# Fitting a helical minibinder to the strands and loops of YdaF

A binder at this site has to cover small nonpolar patches without stranding the charges that surround them. The target is YdaF, a putative ribosomal N-acetyltransferase from Thermomonosporaceae, and the surface in question consists of strands and adjoining loops where arginines and glutamates lie among glycines, prolines and aliphatic side chains.

Target sequence: MAMTTPARFVHSLGPDAALLLRTPAIAEAFHELLAANQERLARWDPGACPVPLTLENTRARLETNLRAALDGTQVPVAIATPRPGGWRLVGAANLRVSGRSGEVGYWIDAGHEGRGLVTRTVAVLLDHGFGTLGLQRVILSTAAANHRSRAVADRLGFTLIAGPDRPPAEVVYRLLAGEWTGALSG

Starting binder: DRELFLELILQLVKVFADSGDEEDKRFLAQIMFKHMSKYYRENGRILGYEEFQRILEVLIERVQQ

Here is the predicted structure of the unmutated complex.
């Protein structure tokens, strides 16, 4: 399948999933994942797709992600499920780092919702951000109508700090380091 | 929607104004700039950081009254 890729820099989420660092090595598979989700991403996560969405622009975005990871300013991951010979890409997340603050974003293919993959992914990013990187706060912004994204924030203990709680508004959530008790809490 | 956008920004400005941590304030300013820049781009405009700073100063005074 075009979405299958062998990858390096793998972090396990358990027997059914893993996180892969987003690098140009996964460009073809990641591009196909974006193309398959283009309409939903335009609606809910408009910055997720390069414009125009081409393999070349996808590869360029992944090069930017890799450079930011090496500079310590992003933790850009793809969410993957195991396949013979490699990985099937099913979603993405990123933790953007500025000083002791972070901003997290994520999305997942519609066919892979309801398996806890995003929650586990963000929990790993939060463990890394608060524990290893010493972050004091993480922000999450999403549309008020994006109930799946908001449910993830609620399950992980984020607090709604701004935005009218009605469509078509955007809302902003925050999690403070002292409020995070680790992946077992979520 | 302009009214809902302004409500979001004013609530973020209040969180900013209430913060006692300068690093937190700088981060909140980055978050506000990102949301405002997105709003401006959707209306065919580019928001410069100097203009953002002027707007932020006005909004801070408003929420502190």
């Amino acid at each position: 399948m075009a979405m299958t890729t062998p990858a390096r820099f793998v972090h396990s989420l358990g027997p059914d999933a893993a996180l892969l660092l987003r690098t140009p090595a996964i460009a073809e598979a990641f591009h196909e994942l974006l193309a398959a989700n283009q309409e939903r991403l335009a609606r809910w996560d408009p910055g997720a797709c390069p414009v125009p969405l081409t393999l070349e622009n996808t590869r360029a975005r992944l090069e930017t992600n890799l450079r930011a990871a090496l500079d310590g300013t992003q933790v850009p991951v793809a969410i993957a499920t195991p396949r013979p010979g490699g990985w099937r890409l099913v979603g993405a997340a990123n933790l953007r780092v500025s000083g002791r603050s972070g901003e997290v974003g994520y999305w997942i293919d519609a066919g892979h919702e309801g398996r806890g993959l995003v929650t586990r992914t963000v929990a790993v990013l939060l463990d890394h951000g608060f524990g290893t990187l010493g972050l004091q706060r993480v922000i999450l912004s999403t549309a008020a109508a994006n109930h799946r994204s908001r449910a993830v924030a609620d399950r992980l203990g984020f607090t709604l700090i701004a935005g009218p709680d009605r469509p078509p508004a955007e809302v902003v959530y925050r999690l403070l380091a002292g409020e995070w008790t680790g992946a077992l809490s979520g | 929607d302009r009214e809902l956008f302004l409500e979001l920004i004013l609530q973020l400005v209040k969180v900013f104004a209430d913060s006692g941590d300068e690093e937190d304030k700088r981060f909140l300013a980055q978050i506000m700039f990102k949301h405002m820049s997105k709003y401006y781009r959707e209306n065919g405009r580019i928001l410069g950081y100097e203009e953002f700073q002027r707007i932020l100063e006005v909004l801070i005074e408003r929420v502190q009254q």

All the structures and binding effects that follow are computed predictions, not measurements.

The binder has 65 residues, so every residue mentioned from R96 upward belongs to the target. Binder helix 1 lies along the target's A162 to A169 stretch, while helix 2 crosses the strands bearing E103, R137 and I139. Each step is compared with the parent sequence, meaning the best design up to that point.

## 1. E7K and Q30E

In helix 1, E7 rests against P164 and forms a salt bridge with R166. In helix 2, Q30 hydrogen-bonds to S98. If the binder takes on E7K and Q30E, its predicted engagement with the target is impaired.

K7 still meets P164 but cannot pair with an arginine, and E30 only grazes S98. Binder D24 picks up a salt bridge with R174, which apparently does not make up for these losses. The parent stays.

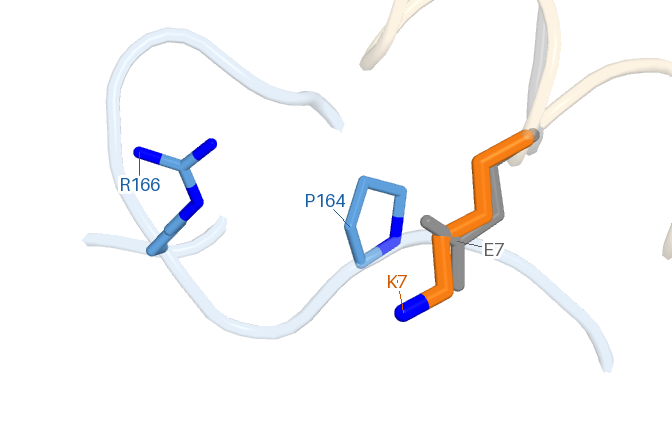
E7K beside target P164 and R166, with the old side chain in gray, the new one in orange and target residues in blue. Here and below, any dashes link polar atoms that lie close in one sampled model; the description keeps to bonds found in a majority of the models.

## 2. Q11K and I31Q

Q11, in helix 1, lies against A162 and G163 and hydrogen-bonds to the G163 backbone. I31, in helix 2, contacts I139. The bottom line on Q11K with I31Q is much poorer predicted binding.

The variant has no reliable modelled placement, so there are no new contacts to inspect. Lysine may be a poor substitute for the amide at the target's backbone, and glutamine puts a polar group against an isoleucine. Either could be responsible, and neither is kept.

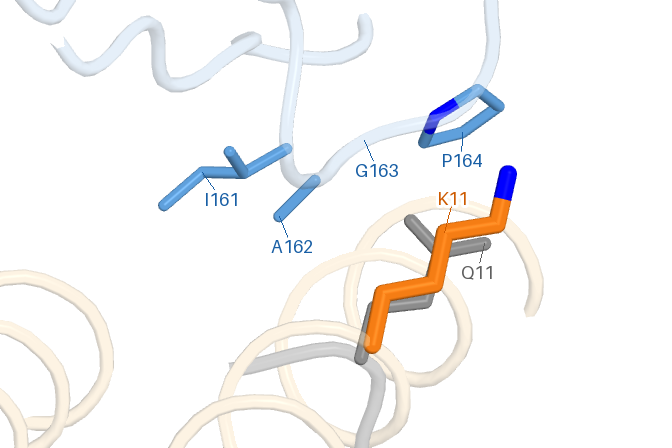
Q11K near target I161, A162, G163 and P164.

## 3. D24W and F27L

Both positions are in helix 2. D24 lies against R137 and forms a salt bridge with it, while F27 covers S101, G102, R137 and I139. With D24W and F27L, predicted binding weakens sharply.

Again no dependable pose emerges. Leucine may fail to cover the surface beneath the phenyl ring, or tryptophan may fit badly beside R137. The starting sequence remains the parent.

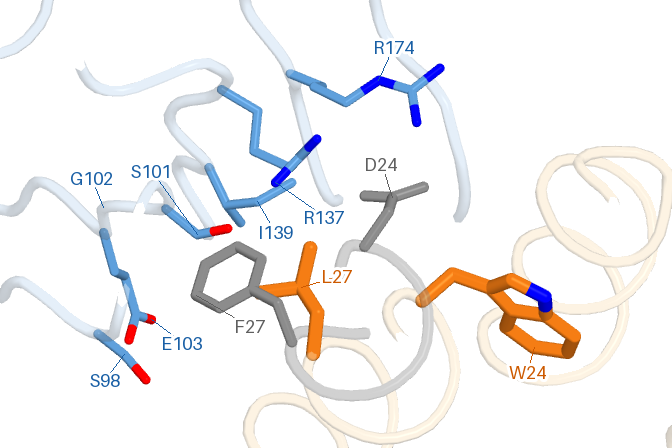
F27L and D24W superposed on the parent's pose, near target S101, G102, R137, I139 and R174.

## 4. E7D and I31L

These conservative substitutions alter E7, the partner of P164 and R166, and I31, which sits on I139. In the prediction, the pair is strongly affinity-reducing.

D7 retains P164 but loses the salt bridge, and L31 only brushes I139 and V172. Binder L12 also leaves V172 and F27 leaves G102, although D24 gains a bridge to R174. Preserving charge and hydrophobicity seems insufficient when reach and branching change. Both substitutions are dropped.

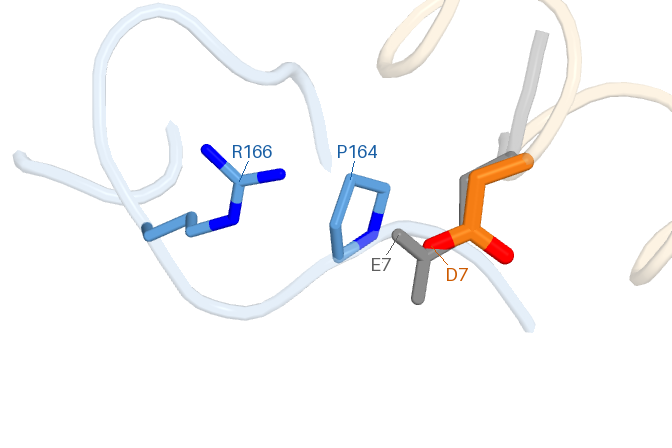
E7D beside target P164 and R166.

## 5. L8F and V15T

In helix 1, L8 sits on A162 and G163, while V15 makes only marginal contact with I161 and R174. This variant is predicted to bind far more weakly than the parent.

T15 is as peripheral as the valine. F8 extends to E170, V171 and V172, but binder L4 loses P168 and A169, and Q11 no longer packs against G163. The larger ring may displace the start of the helix from the target loop, though a contribution from V15T cannot be excluded. The parent stands.

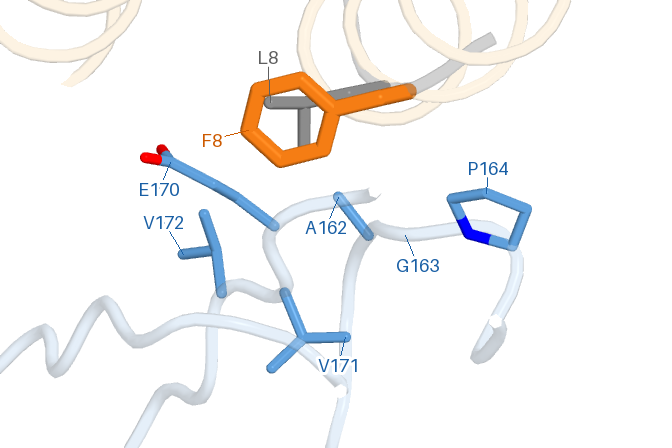
L8F among target A162, G163, P164, E170, V171 and V172.

## 6. E7T and L12A

E7 contacts P164 and R166, and L12, further along helix 1, lies against A162 and V172. For the variant carrying E7T and L12A, computed affinity falls far below the parent's.

The binder cannot be placed with confidence. Threonine gives up the charge that pairs with R166, and alanine probably leaves the nonpolar patch uncovered. Neither is carried forward.

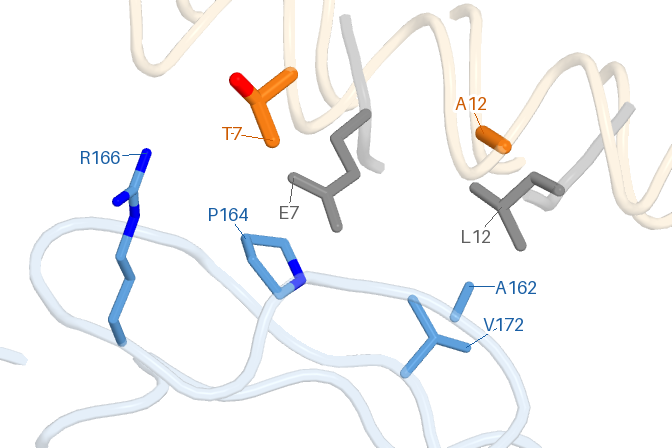
E7T and L12A near target A162, P164, R166 and V172.

## 7. L12G and E23Y

L12 covers A162 and V172. In helix 2, E23 engages R100 through packing, a salt bridge and a hydrogen bond to its backbone. If the binder takes on L12G and E23Y, its engagement will likely be severely impaired.

No convincing pose is found. Glycine removes the nonpolar side chain and tends to destabilize a helix, while tyrosine cannot supply the charge that complements R100. The parent is unchanged.

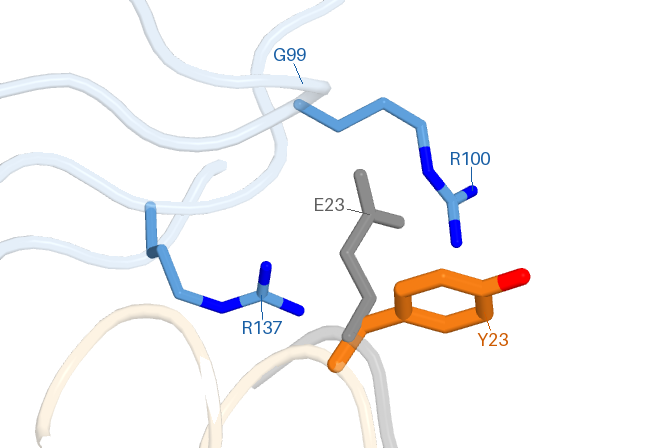
E23Y superposed on the parent's pose, near target G99, R100 and R137.

## 8. R2E and D24Y

R2, at the start of helix 1, has no persistent target contact, whereas D24 packs and pairs with R137. The bottom line on R2E with D24Y is improved predicted binding.

Y24 gives up the salt bridge but still lies against R137, and it hydrogen-bonds to R174. Binder F27 gains contact with S98, while Q11 loses its packing on G163 and K34 its packing on E103. Tyrosine plausibly suits this spot by offering a flat face to one arginine and a hydroxyl to another. E2 makes no steady contact, but an acid near a helix's amino terminus can stabilize it, so the credit may be shared. This variant becomes the parent sequence.

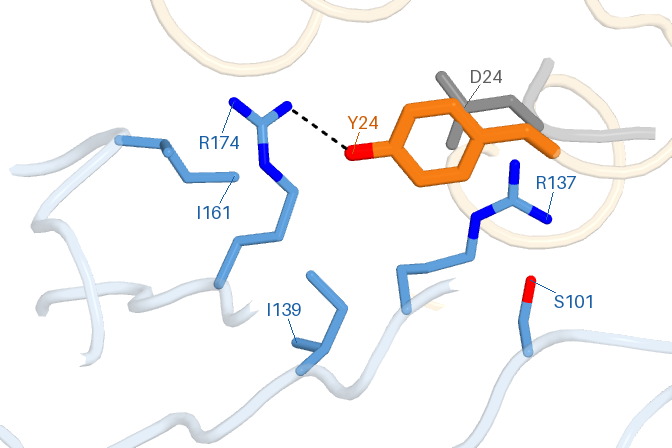
D24Y among target S101, R137, I139, I161 and R174.

## 9. I46V and I55M

I46 lies in a binder loop and I55 in helix 3, and neither has a lasting contact with the target. With I46V and I55M, predicted binding improves.

The new side chains also stay off the interface, so contacts do not explain the gain. An effect on the binder's own packing is possible. Both join R2E and D24Y in the new parent sequence.

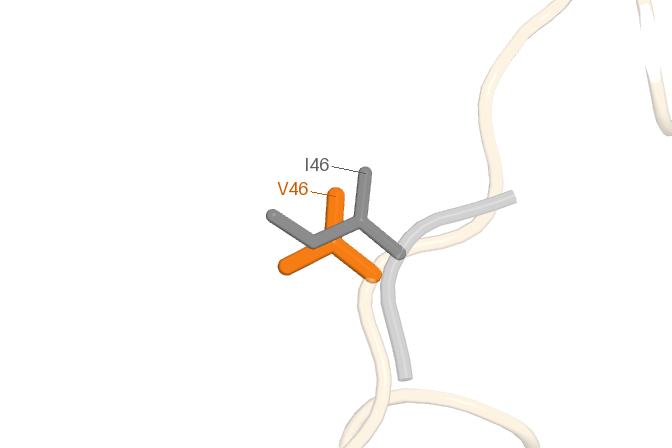
I46V, with no target residue close enough to be drawn.

## 10. L8F and Y24S

In this parent, L8 contacts A162, G163 and E170, and Y24 spans R137 and R174. Together, L8F and Y24S are predicted to be strongly affinity-reducing.

S24 touches R137 but loses the hydrogen bond to R174, and F27 comes off S98. F8 again reaches V171 and V172, and binder L4 again loses P168 and A169. New contacts from Q11 to G163 and from V15 to I161 do not rescue the variant. Seeing the same L4 loss as in step 5 strengthens the inference that phenylalanine disturbs the seating of helix 1. The parent is retained.

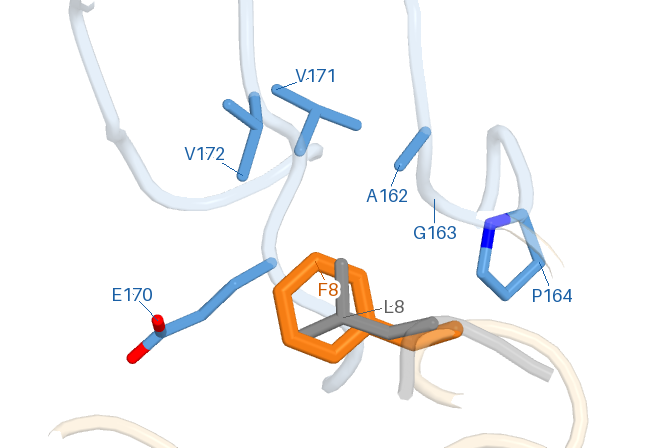
L8F with target A162, G163, P164, E170, V171 and V172.

## 11. E7D and L8R

By now E7 contacts only P164, while its neighbour L8 rests on A162, G163 and E170. The variant with E7D and L8R is expected to bind far more weakly than the parent.

D7 has no steady partner, and R8 keeps only G163. Binder L4 once more loses P168 and A169, and Q30 loses the hydrogen bond it makes to R96 in this parent. Like phenylalanine, arginine may be too large to sit where leucine does. Both substitutions are discarded.

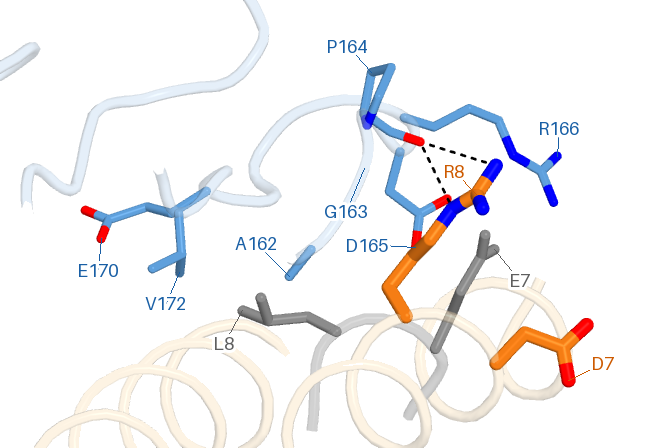
L8R and E7D near target A162, G163, P164, R166 and E170.

## 12. F27Y and K34E

F27 now covers S98, S101, G102, E103 and I139. Further along helix 2, K34 forms a salt bridge with E103, close to the like-charged R96. For the variant carrying F27Y and K34E, modelled affinity is greatly decreased.

There is no trustworthy pose to examine. Glutamate might suit R96, but it would face the negative E103, and the tyrosine hydroxyl may find no room. The parent stays.

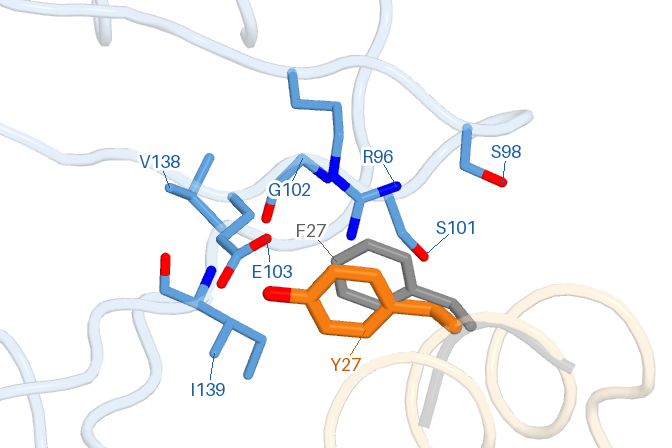
F27Y superposed on the parent's pose, near target R96, S98, S101, G102, E103 and I139.

## 13. E7K and L12V

E7 lies on P164, and L12 on A162 and V172. If the binder takes on E7K and L12V, its engagement will likely be much impaired.

The binder has no well-defined placement, as happened with alanine and glycine at position 12. This suggests that leucine's length matters, although each shorter residue came with a second substitution, here a lysine already associated with a loss in step 1. Neither is kept.

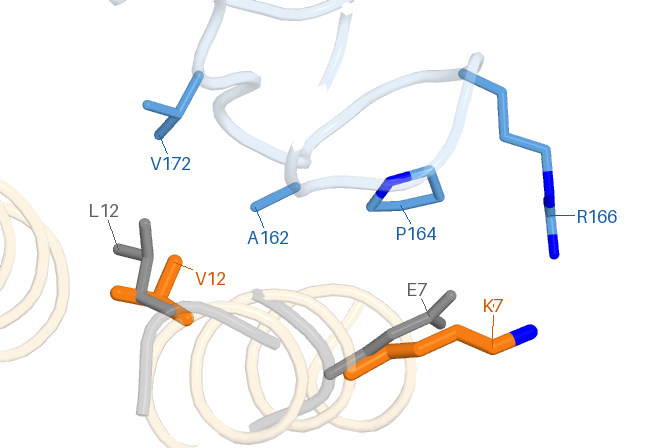
L12V and E7K near target A162, P164, R166 and V172.

## 14. E7P and K34R

E7 contacts P164, and K34 pairs with E103 near R96. The bottom line on E7P with K34R is much poorer predicted binding.

R34 preserves the salt bridge. P7 scarcely reaches P164, binder L4 loses A169, and Q30 loses its bond to R96. Proline may distort helix 1, but the arginine is not tested alone and could also contribute. The parent carries on.

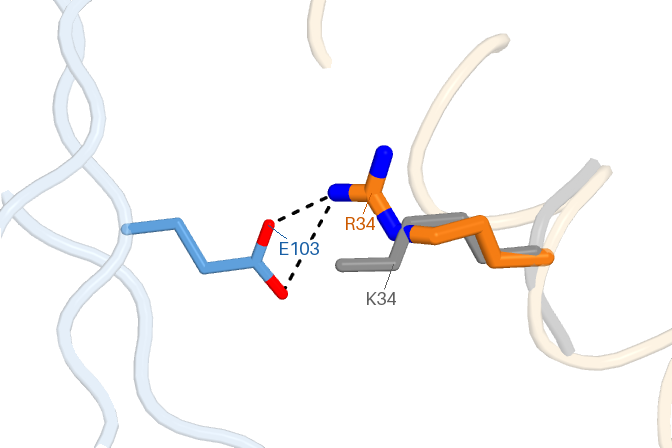
K34R beside target E103.

## 15. E7Q and F27W

E7 sits against P164, and F27 stretches from S98 across to I139. With E7Q and F27W, predicted binding weakens greatly.

Q7 keeps P164. W27 covers S98, S101, G102 and E103 but not I139, and binder I31 loses I139 too, while Q30 loses R96. The indole may hold helix 2 away from this nonpolar contact, though removing the charge at position 7 could also matter. The parent is retained.

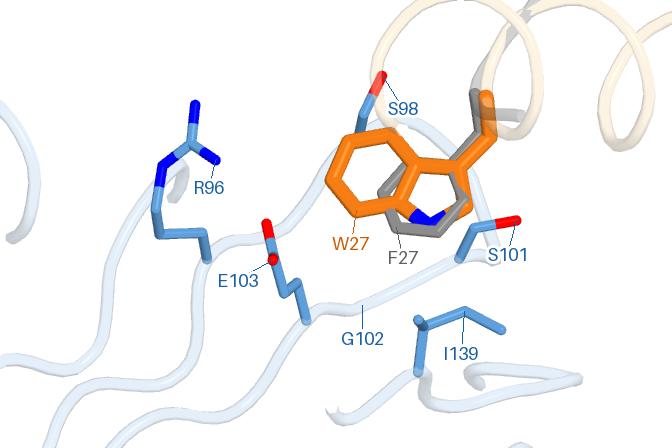
F27W among target R96, S98, S101, G102, E103 and I139.

## What the predictions favor

The best design is the one from step 9, carrying R2E, D24Y, I46V and I55M. It is predicted to bind better than the start, with a confidently modelled interface.

Final binder: DEELFLELILQLVKVFADSGDEEYKRFLAQIMFKHMSKYYRENGRVLGYEEFQRMLEVLIERVQQ

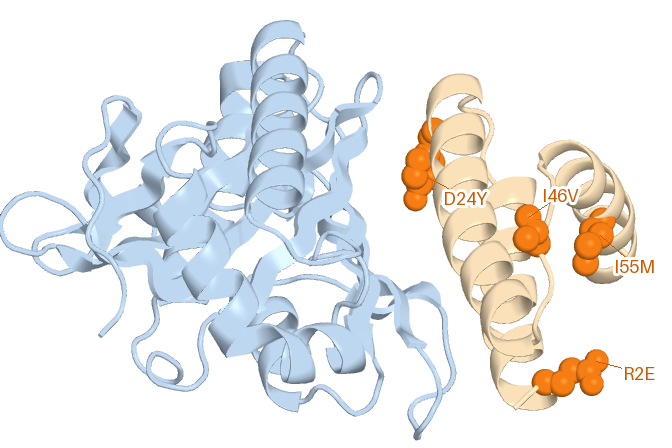
The final complex, with the target in pale blue, the binder in pale orange and side chains that differ from the start as orange spheres.

Because substitutions came in pairs, preferences at single positions remain inferences. On helix 1, the predictions favor leucines at 4, 8 and 12, covering the target's P164 to A169 loop, A162 and V172. Q11 supplies a hydrogen bond to the G163 backbone. Glutamate is the safest choice at 7, since every variant replacing it fares worse, even after its bridge to R166 has gone.

On helix 2, they favor tyrosine at 24 for R137 and R174, and phenylalanine at 27 with isoleucine at 31 over I139. Around these, binder D21 and E23 offer acids to R100, with D21 also reaching R137, and lysines at 34 and 38 pair with E103 and E170. Q30 hydrogen-bonds to R96, and H35 to S141 and E170, although D21, H35 and K38 were never varied.

The changes to avoid are extra bulk at 8, shorter side chains at 12, replacement of F27 or I31, proline within helix 1, and loss of the complementary charges at 23 and 34. In these models, a close fit of side-chain shape appears to count for more than simply touching more of the target.